# A nanobody against a bacterial HicA toxin

Target, a type II toxin-antitoxin system HicA family toxin: MNRRDKLIQKMRNSPSGIRFSEIVSLLQHEGFVLFNRRGSHCTFHRADGRLLTIVRPHGARNTCHPADVRKILEATER

Starting nanobody (both chains numbered sequentially): QVQLQESGGGLVQAGGSLRLSCAASGNFDSGDPMGWYRQAPGKEREFVAAINSGGMTVYADSVKGRFTISRDNAKNTVYLQMNSLKPEDTAVYYCASIESKYWGQGTQVTVSS

A model of the two together, with the target as the first chain:
Amino acid sequence: MNRRDKLIQKMRNSPSGIRFSEIVSLLQHEGFVLFNRRGSHCTFHRADGRLLTIVRPHGARNTCHPADVRKILEATER
Amino acid sequence: QVQLQESGGGLVQAGGSLRLSCAASGNFDSGDPMGWYRQAPGKEREFVAAINSGGMTVYADSVKGRFTISRDNAKNTVYLQMNSLKPEDTAVYYCASIESKYWGQGTQVTVSS
Repeated sequence: MNRRDKLIQKMRNSPSGIRFSEIVSLLQHEGFVLFNRRGSHCTFHRADGRLLTIVRPHGARNTCHPADVRKILEATER
Repeated sequence: QVQLQESGGGLVQAGGSLRLSCAASGNFDSGDPMGWYRQAPGKEREFVAAINSGGMTVYADSVKGRFTISRDNAKNTVYLQMNSLKPEDTAVYYCASIESKYWGQGTQVTVSS
């Protein structure tokens, strides 16, 4: 199982333990490009017309909100 | 507290052009990217184009090369120039603030063959 598949499996099983850097790496691998940054809001775009907004976390753990993790999972599985 | 008002829709023959406008009023955050979406009868609303505060643009594949989004910061207005229109472009076009998710009322665009 490659790194992408391991991350996707972790996102399904442990959405509260996903670092923001891991999400950004996955989005870039899936063809998303940063479109806008407004405060902690980061909006990414892919050529098929998708726009996804996620919130950069604060604090020492640097983990994403589980709702954002689920949003990314749904977008990458389509 | 943000109102978005579209204008410029109408009936046009295939191959023609239209220019849509979206005027923002109220407590509008100029850092929020603005976009256009459309919905044809019986279909889901789909993305058309967006422009961020720095002028970077993104387009759906179906409109690339034919549609151009732009903004006039002095007027708080976003435009969609639609060229080489096709019957498939027939829809209600909605202006939206992408991150705040405010929506306009929509303007009808009808492209006849």

All structures and binding changes here were computed, and none was measured at the bench.

## CDR2 and CDR1 along the target's strands

S53K, in CDR2, was predicted to strengthen binding. Ser53 had only grazed the target's Asn36, and lysine found no stable partner, although the binder's Met56 picked up target Leu34. Any benefit was probably indirect. This variant became the current lead.

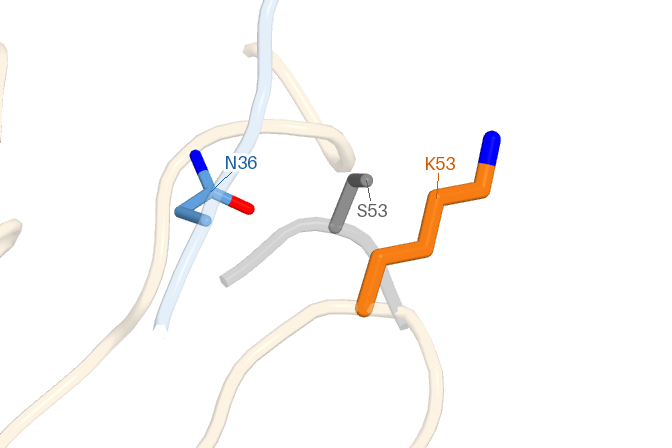
S53K beside Asn36, with the old side chain gray, the new one orange and target residues blue, as in all the close-ups. Only one of the repeated predictions is pictured each time, with dashes for its possible hydrogen bonds; the description keeps to bonds found in a majority of the models.

N52R, next door, was expected to hurt. Arginine kept Asn52's packing on the target's Phe35 and its hydrogen bond to that backbone, and added Asn36. However, the binder shifted, its framework Phe47 leaving target His45, Ala47 and Asp48 for Leu51. The longer side chain may not have fitted the original seating.

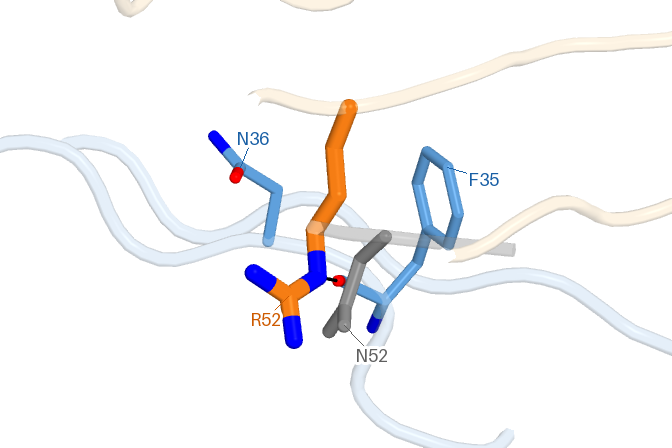
N52R with target Phe35 and Asn36.

With D32A, in CDR1, the modelled interaction got weaker. Asp32 had merely brushed the target's Arg38, and alanine held no contact. The binder's Ile98 gained target Phe35 while Met56 lost it. Removing a negative charge near an arginine may have contributed.

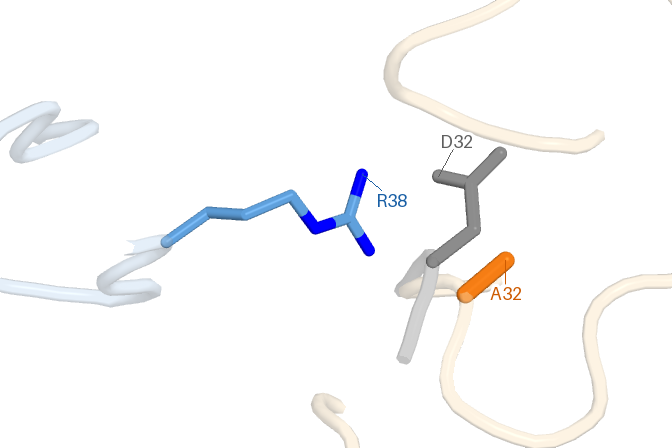
D32A with target Arg38.

P33T was predicted to bind more weakly. Pro33, in CDR1, had packed against the target's Phe35 and Asn36; threonine kept the former and hydrogen-bonded to the latter. The binder moved, gaining a salt bridge from Asp32 to target Arg38 but displacing Phe47 as before. Proline's rigid ring plausibly helped set the loop.

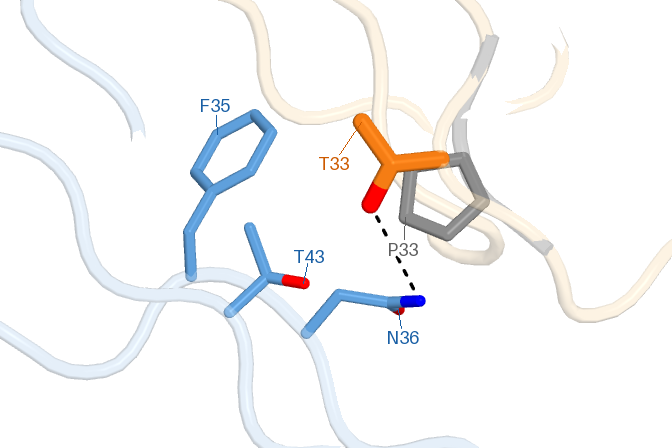
P33T with target Phe35, Asn36 and Thr43, the old binder laid onto the new pose.

G31V left predicted binding about the same, so the current lead stood. Where this CDR1 glycine had skimmed the target's Asn36 and Arg38, valine made a backbone hydrogen bond to the asparagine and packed on the arginine. Meanwhile, the binder's Met56 lost target Leu34.

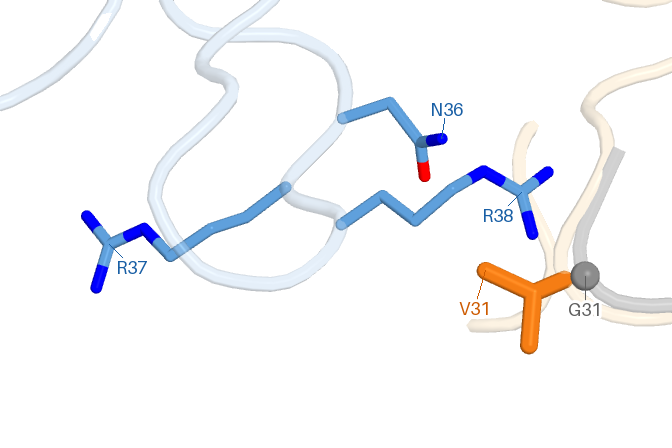
G31V with target Asn36, Arg37 and Arg38.

I51F, in CDR2, was predicted to weaken binding. Neither side chain did more than graze the target's Phe35, yet the binder shifted and Phe47 again lost its usual partners. This position commonly faces a nanobody's core, where a ring could distort the loop.

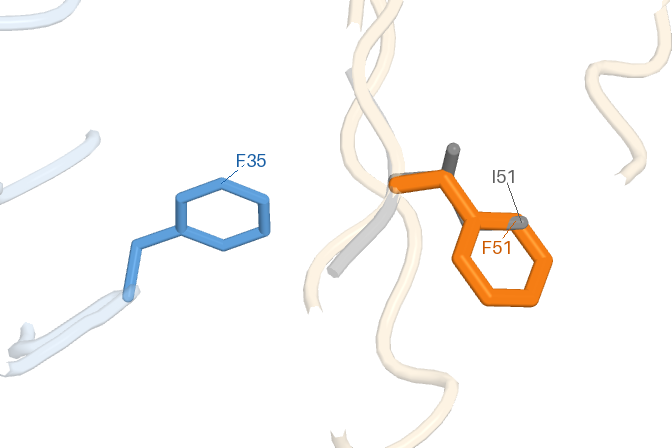
I51F with target Phe35, the old binder laid onto the new pose.

The modelled interaction also weakened with A50F. Ala50, in CDR2, had rested on the target's Phe35, and phenylalanine extended to His45 and Leu51. But the binder's Phe47 lost target Ala47, and Met56 lost Val33 and Leu34, suggesting that the ring crowded its neighbours.

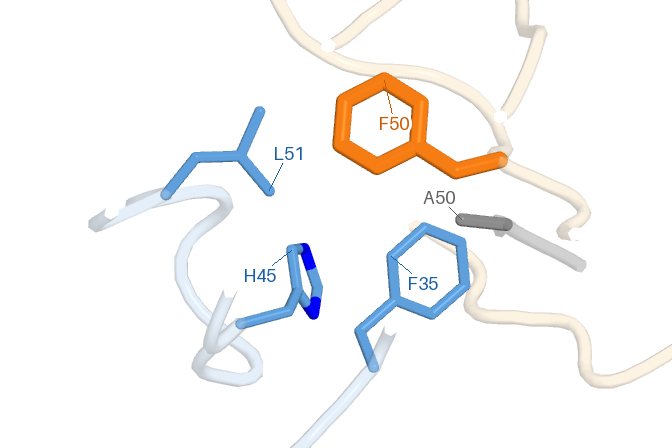
A50F with target Phe35, His45 and Leu51.

## The polar edge at Arg38

E99I, in CDR3, made no appreciable difference to predicted binding and was not kept. Glu99 had formed a salt bridge with the target's Arg38 and hydrogen bonds to Asn36 and Thr43; isoleucine simply packed on Thr43. Those polar bonds may have barely repaid the cost of shedding water.

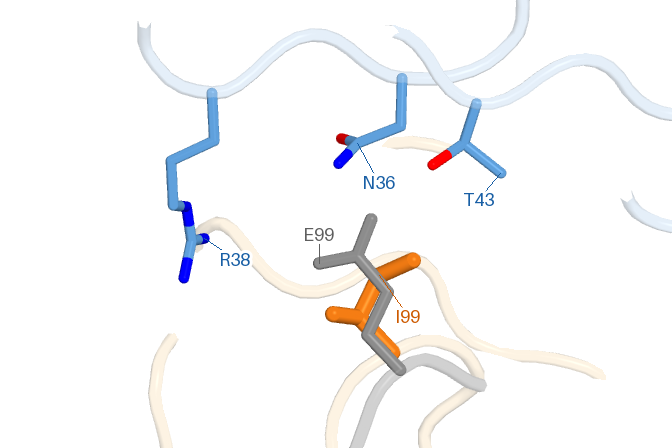
E99I with target Asn36, Arg38 and Thr43.

G31S was expected to hurt. Like valine, serine replaced glycine's glancing contacts with a backbone hydrogen bond to the target's Asn36 and packing on Arg38. This time, though, the binder shifted, pulling Phe47 off target His45, Ala47 and Asp48. The local contacts did not explain the difference.

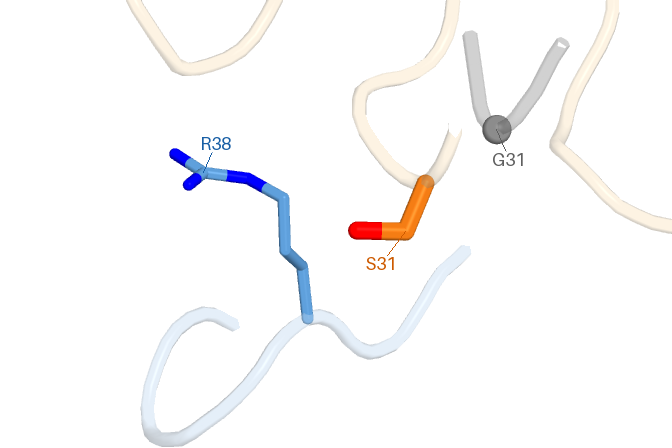
G31S with target Arg38.

## Around Phe35

M56L, in CDR2, was predicted to bind more tightly. Methionine had spread across the target's Val33, Leu34 and Phe35, whereas leucine sat on Phe35 alone. The binder's Ile98 moved from target Leu51 to Phe35, and Glu99 lost its bond to Thr43. A less flexible hydrophobic side chain perhaps suited the ring better. Leu56 joined Lys53 in the current lead.

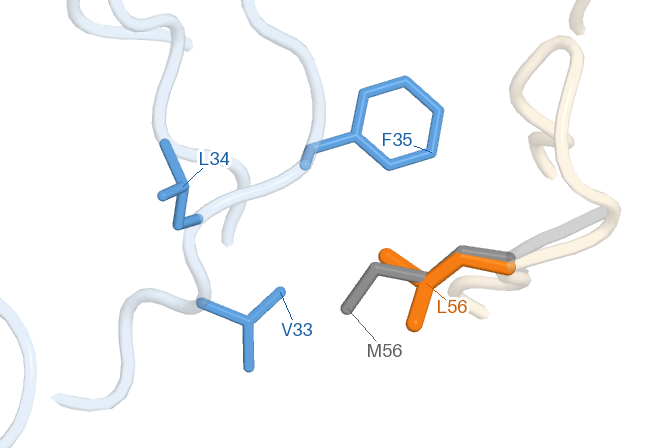
M56L with target Val33, Leu34 and Phe35.

A50G was predicted to weaken binding. Without its methyl group, the position hardly reached the target's Phe35, and the binder's Phe47 lost target Asp48. Regained contacts, including Glu99's bond to target Thr43, did not compensate. With phenylalanine also disfavored, alanine seemed about the size this space allowed.

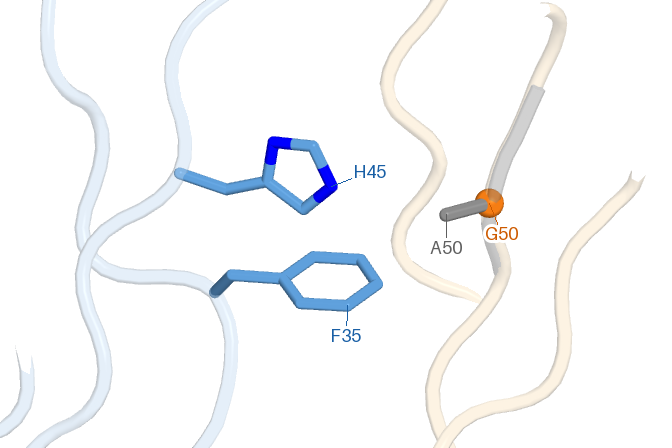
A50G with target Phe35 and His45.

With L56G the modelled interaction got much weaker. Glycine gave up nearly all of leucine's packing on the target's Phe35, and the binder slid into the arrangement with Phe47 on target Leu51. Hydrophobic cover from this position apparently helped hold it in place.

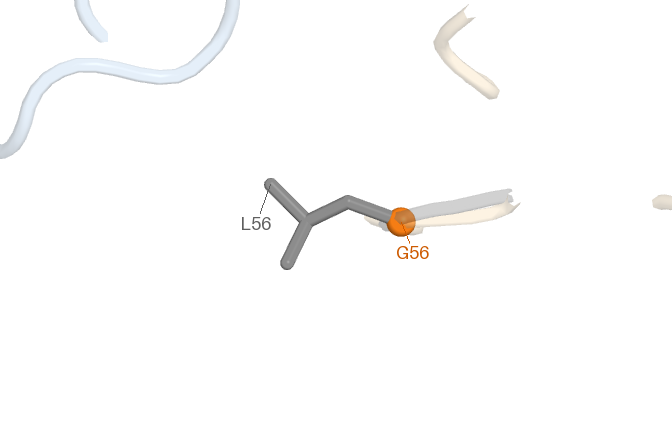
L56G, the old binder laid onto the new pose, with no target residue close enough to draw.

I51Y was predicted to bind far more weakly. Tyrosine, like isoleucine, scarcely met the target's Phe35, so the contacts offered no explanation. Both aromatic substitutions here may have strained the binder's own packing.

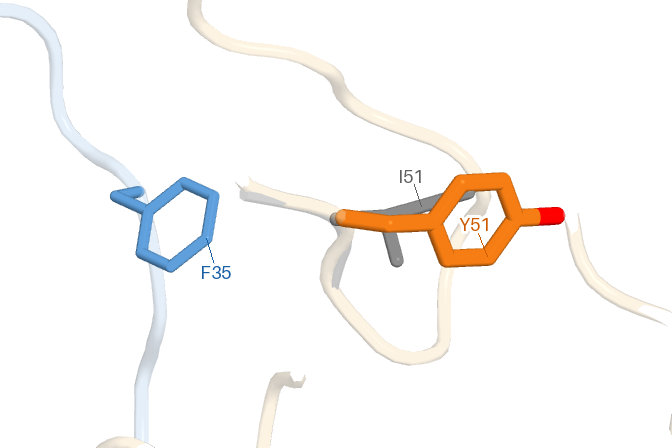
I51Y with target Phe35.

P33F was expected to hurt severely. Proline had fitted against the target's Phe35 and Asn36, but with phenylalanine the complex could not be placed reliably, leaving its contacts uncertain. A large ring may simply have lacked room.

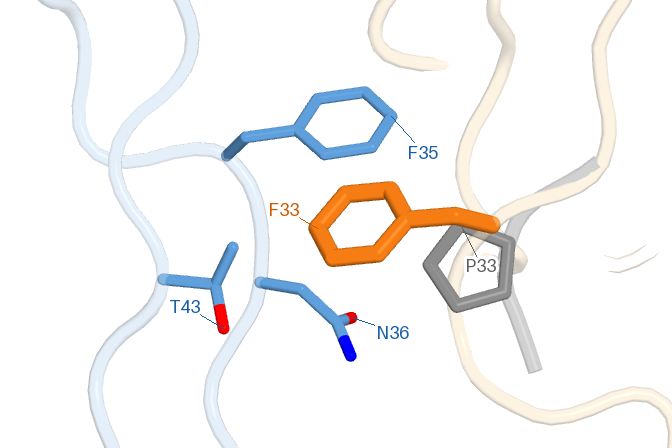
P33F with target Phe35, Asn36 and Thr43, the variant laid onto the earlier design's pose.

## CDR3 and CDR1

With I98Y, in CDR3, the modelled interaction got stronger. Isoleucine had packed only on the target's Phe35. Tyrosine covered Phe35, His45 and Leu51 and hydrogen-bonded to His45, its ring and hydroxyl apparently suiting a hydrophobic patch containing a polar imidazole. It was carried into the current lead.

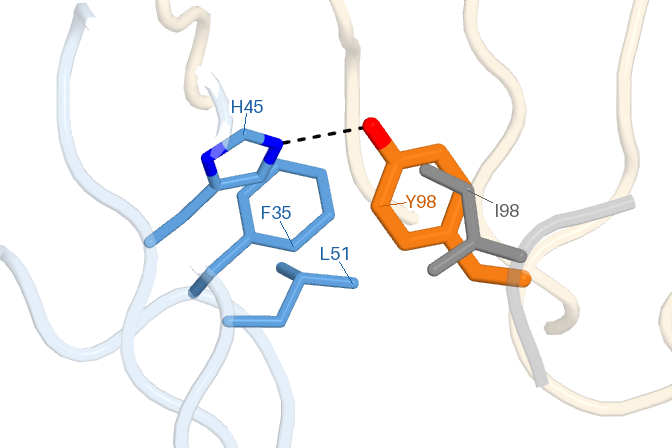
I98Y with target Phe35, His45 and Leu51.

Predicted binding was essentially unchanged by G31D, which was not kept. Glycine had lightly touched the target's Asn36, and aspartate made no lasting contact, even with Arg38.

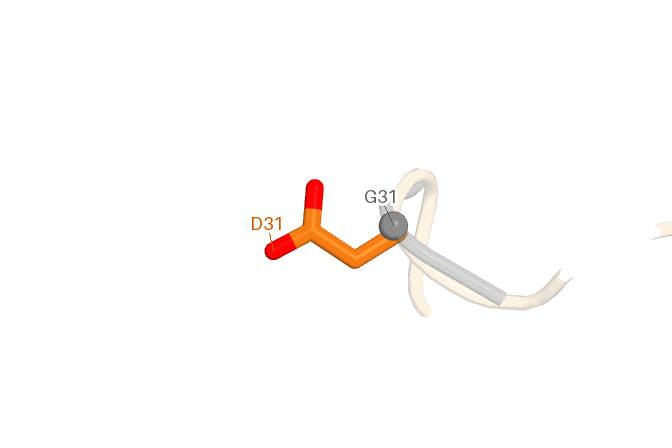
G31D, with no target residue close enough to draw.

Y98G was predicted to weaken binding. All of tyrosine's contacts with the target's Phe35, His45 and Leu51 disappeared. The binder's Asp32 gained a salt bridge to target Arg38 and Glu99 a hydrogen bond to Thr43, but these seemed a poor exchange for the ring.

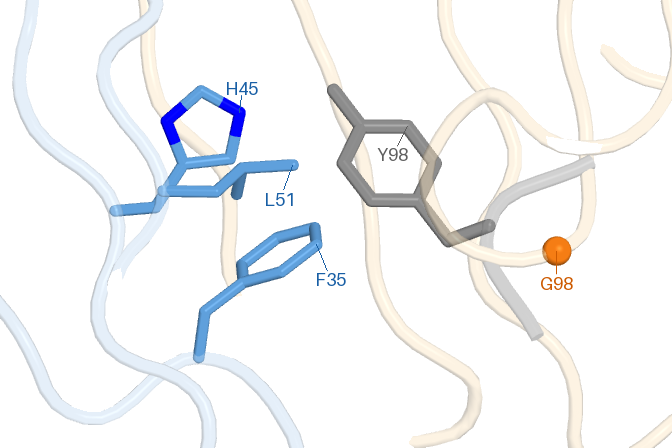
Y98G with target Phe35, His45 and Leu51.

P33Q was predicted to bind much more weakly, although glutamine packed on the target's Phe35 and Asn36 just as proline had. Contacts alone did not explain this. Since threonine and phenylalanine also fared poorly, proline's compact shape and constrained backbone were the likelier requirement.

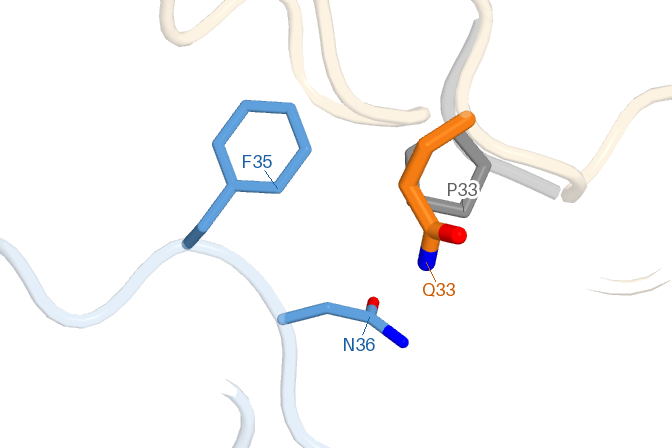
P33Q with target Phe35 and Asn36.

## What the target wants

The best design, S53K/M56L/I98Y, had a confidently modelled interface and was predicted to bind far more tightly than the start.

Final sequence: QVQLQESGGGLVQAGGSLRLSCAASGNFDSGDPMGWYRQAPGKEREFVAAINKGGLTVYADSVKGRFTISRDNAKNTVYLQMNSLKPEDTAVYYCASYESKYWGQGTQVTVSS

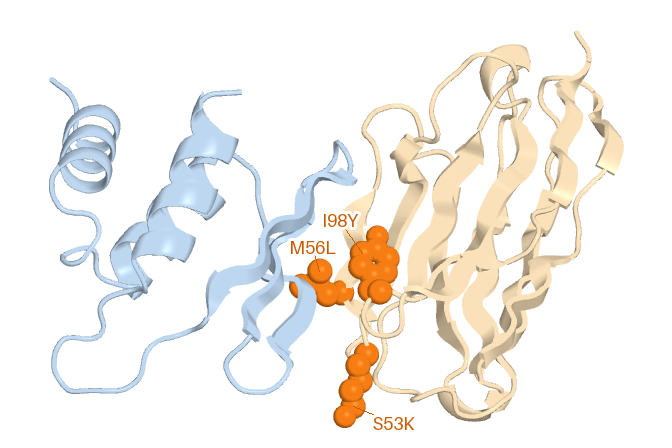
The final complex, target pale blue and binder pale orange, with side chains that differ from the start as orange spheres.

The predictions favored a close fit around the target's Phe35. On the binder, that meant proline at 33, alanine at 50, a compact backbone-bonding asparagine at 52, leucine at 56, and tyrosine at 98 reaching on to target His45 and Leu51. Lysine was preferred to serine at 53, without steady contact of its own. Binder Val58 and Phe47 completed the surface but were never substituted; every shift that took Phe47 off target His45, Ala47 and Asp48 accompanied weaker predicted binding.

The edge near target Arg38 offered less: binder Glu99 could give way to isoleucine, and nothing tried at 31 improved on glycine, though Asp32 was worth keeping. The predictions argued against replacing the binder's Pro33, placing aromatics at 50 or 51 or arginine at 52, and trimming 50, 56 or 98 to glycine.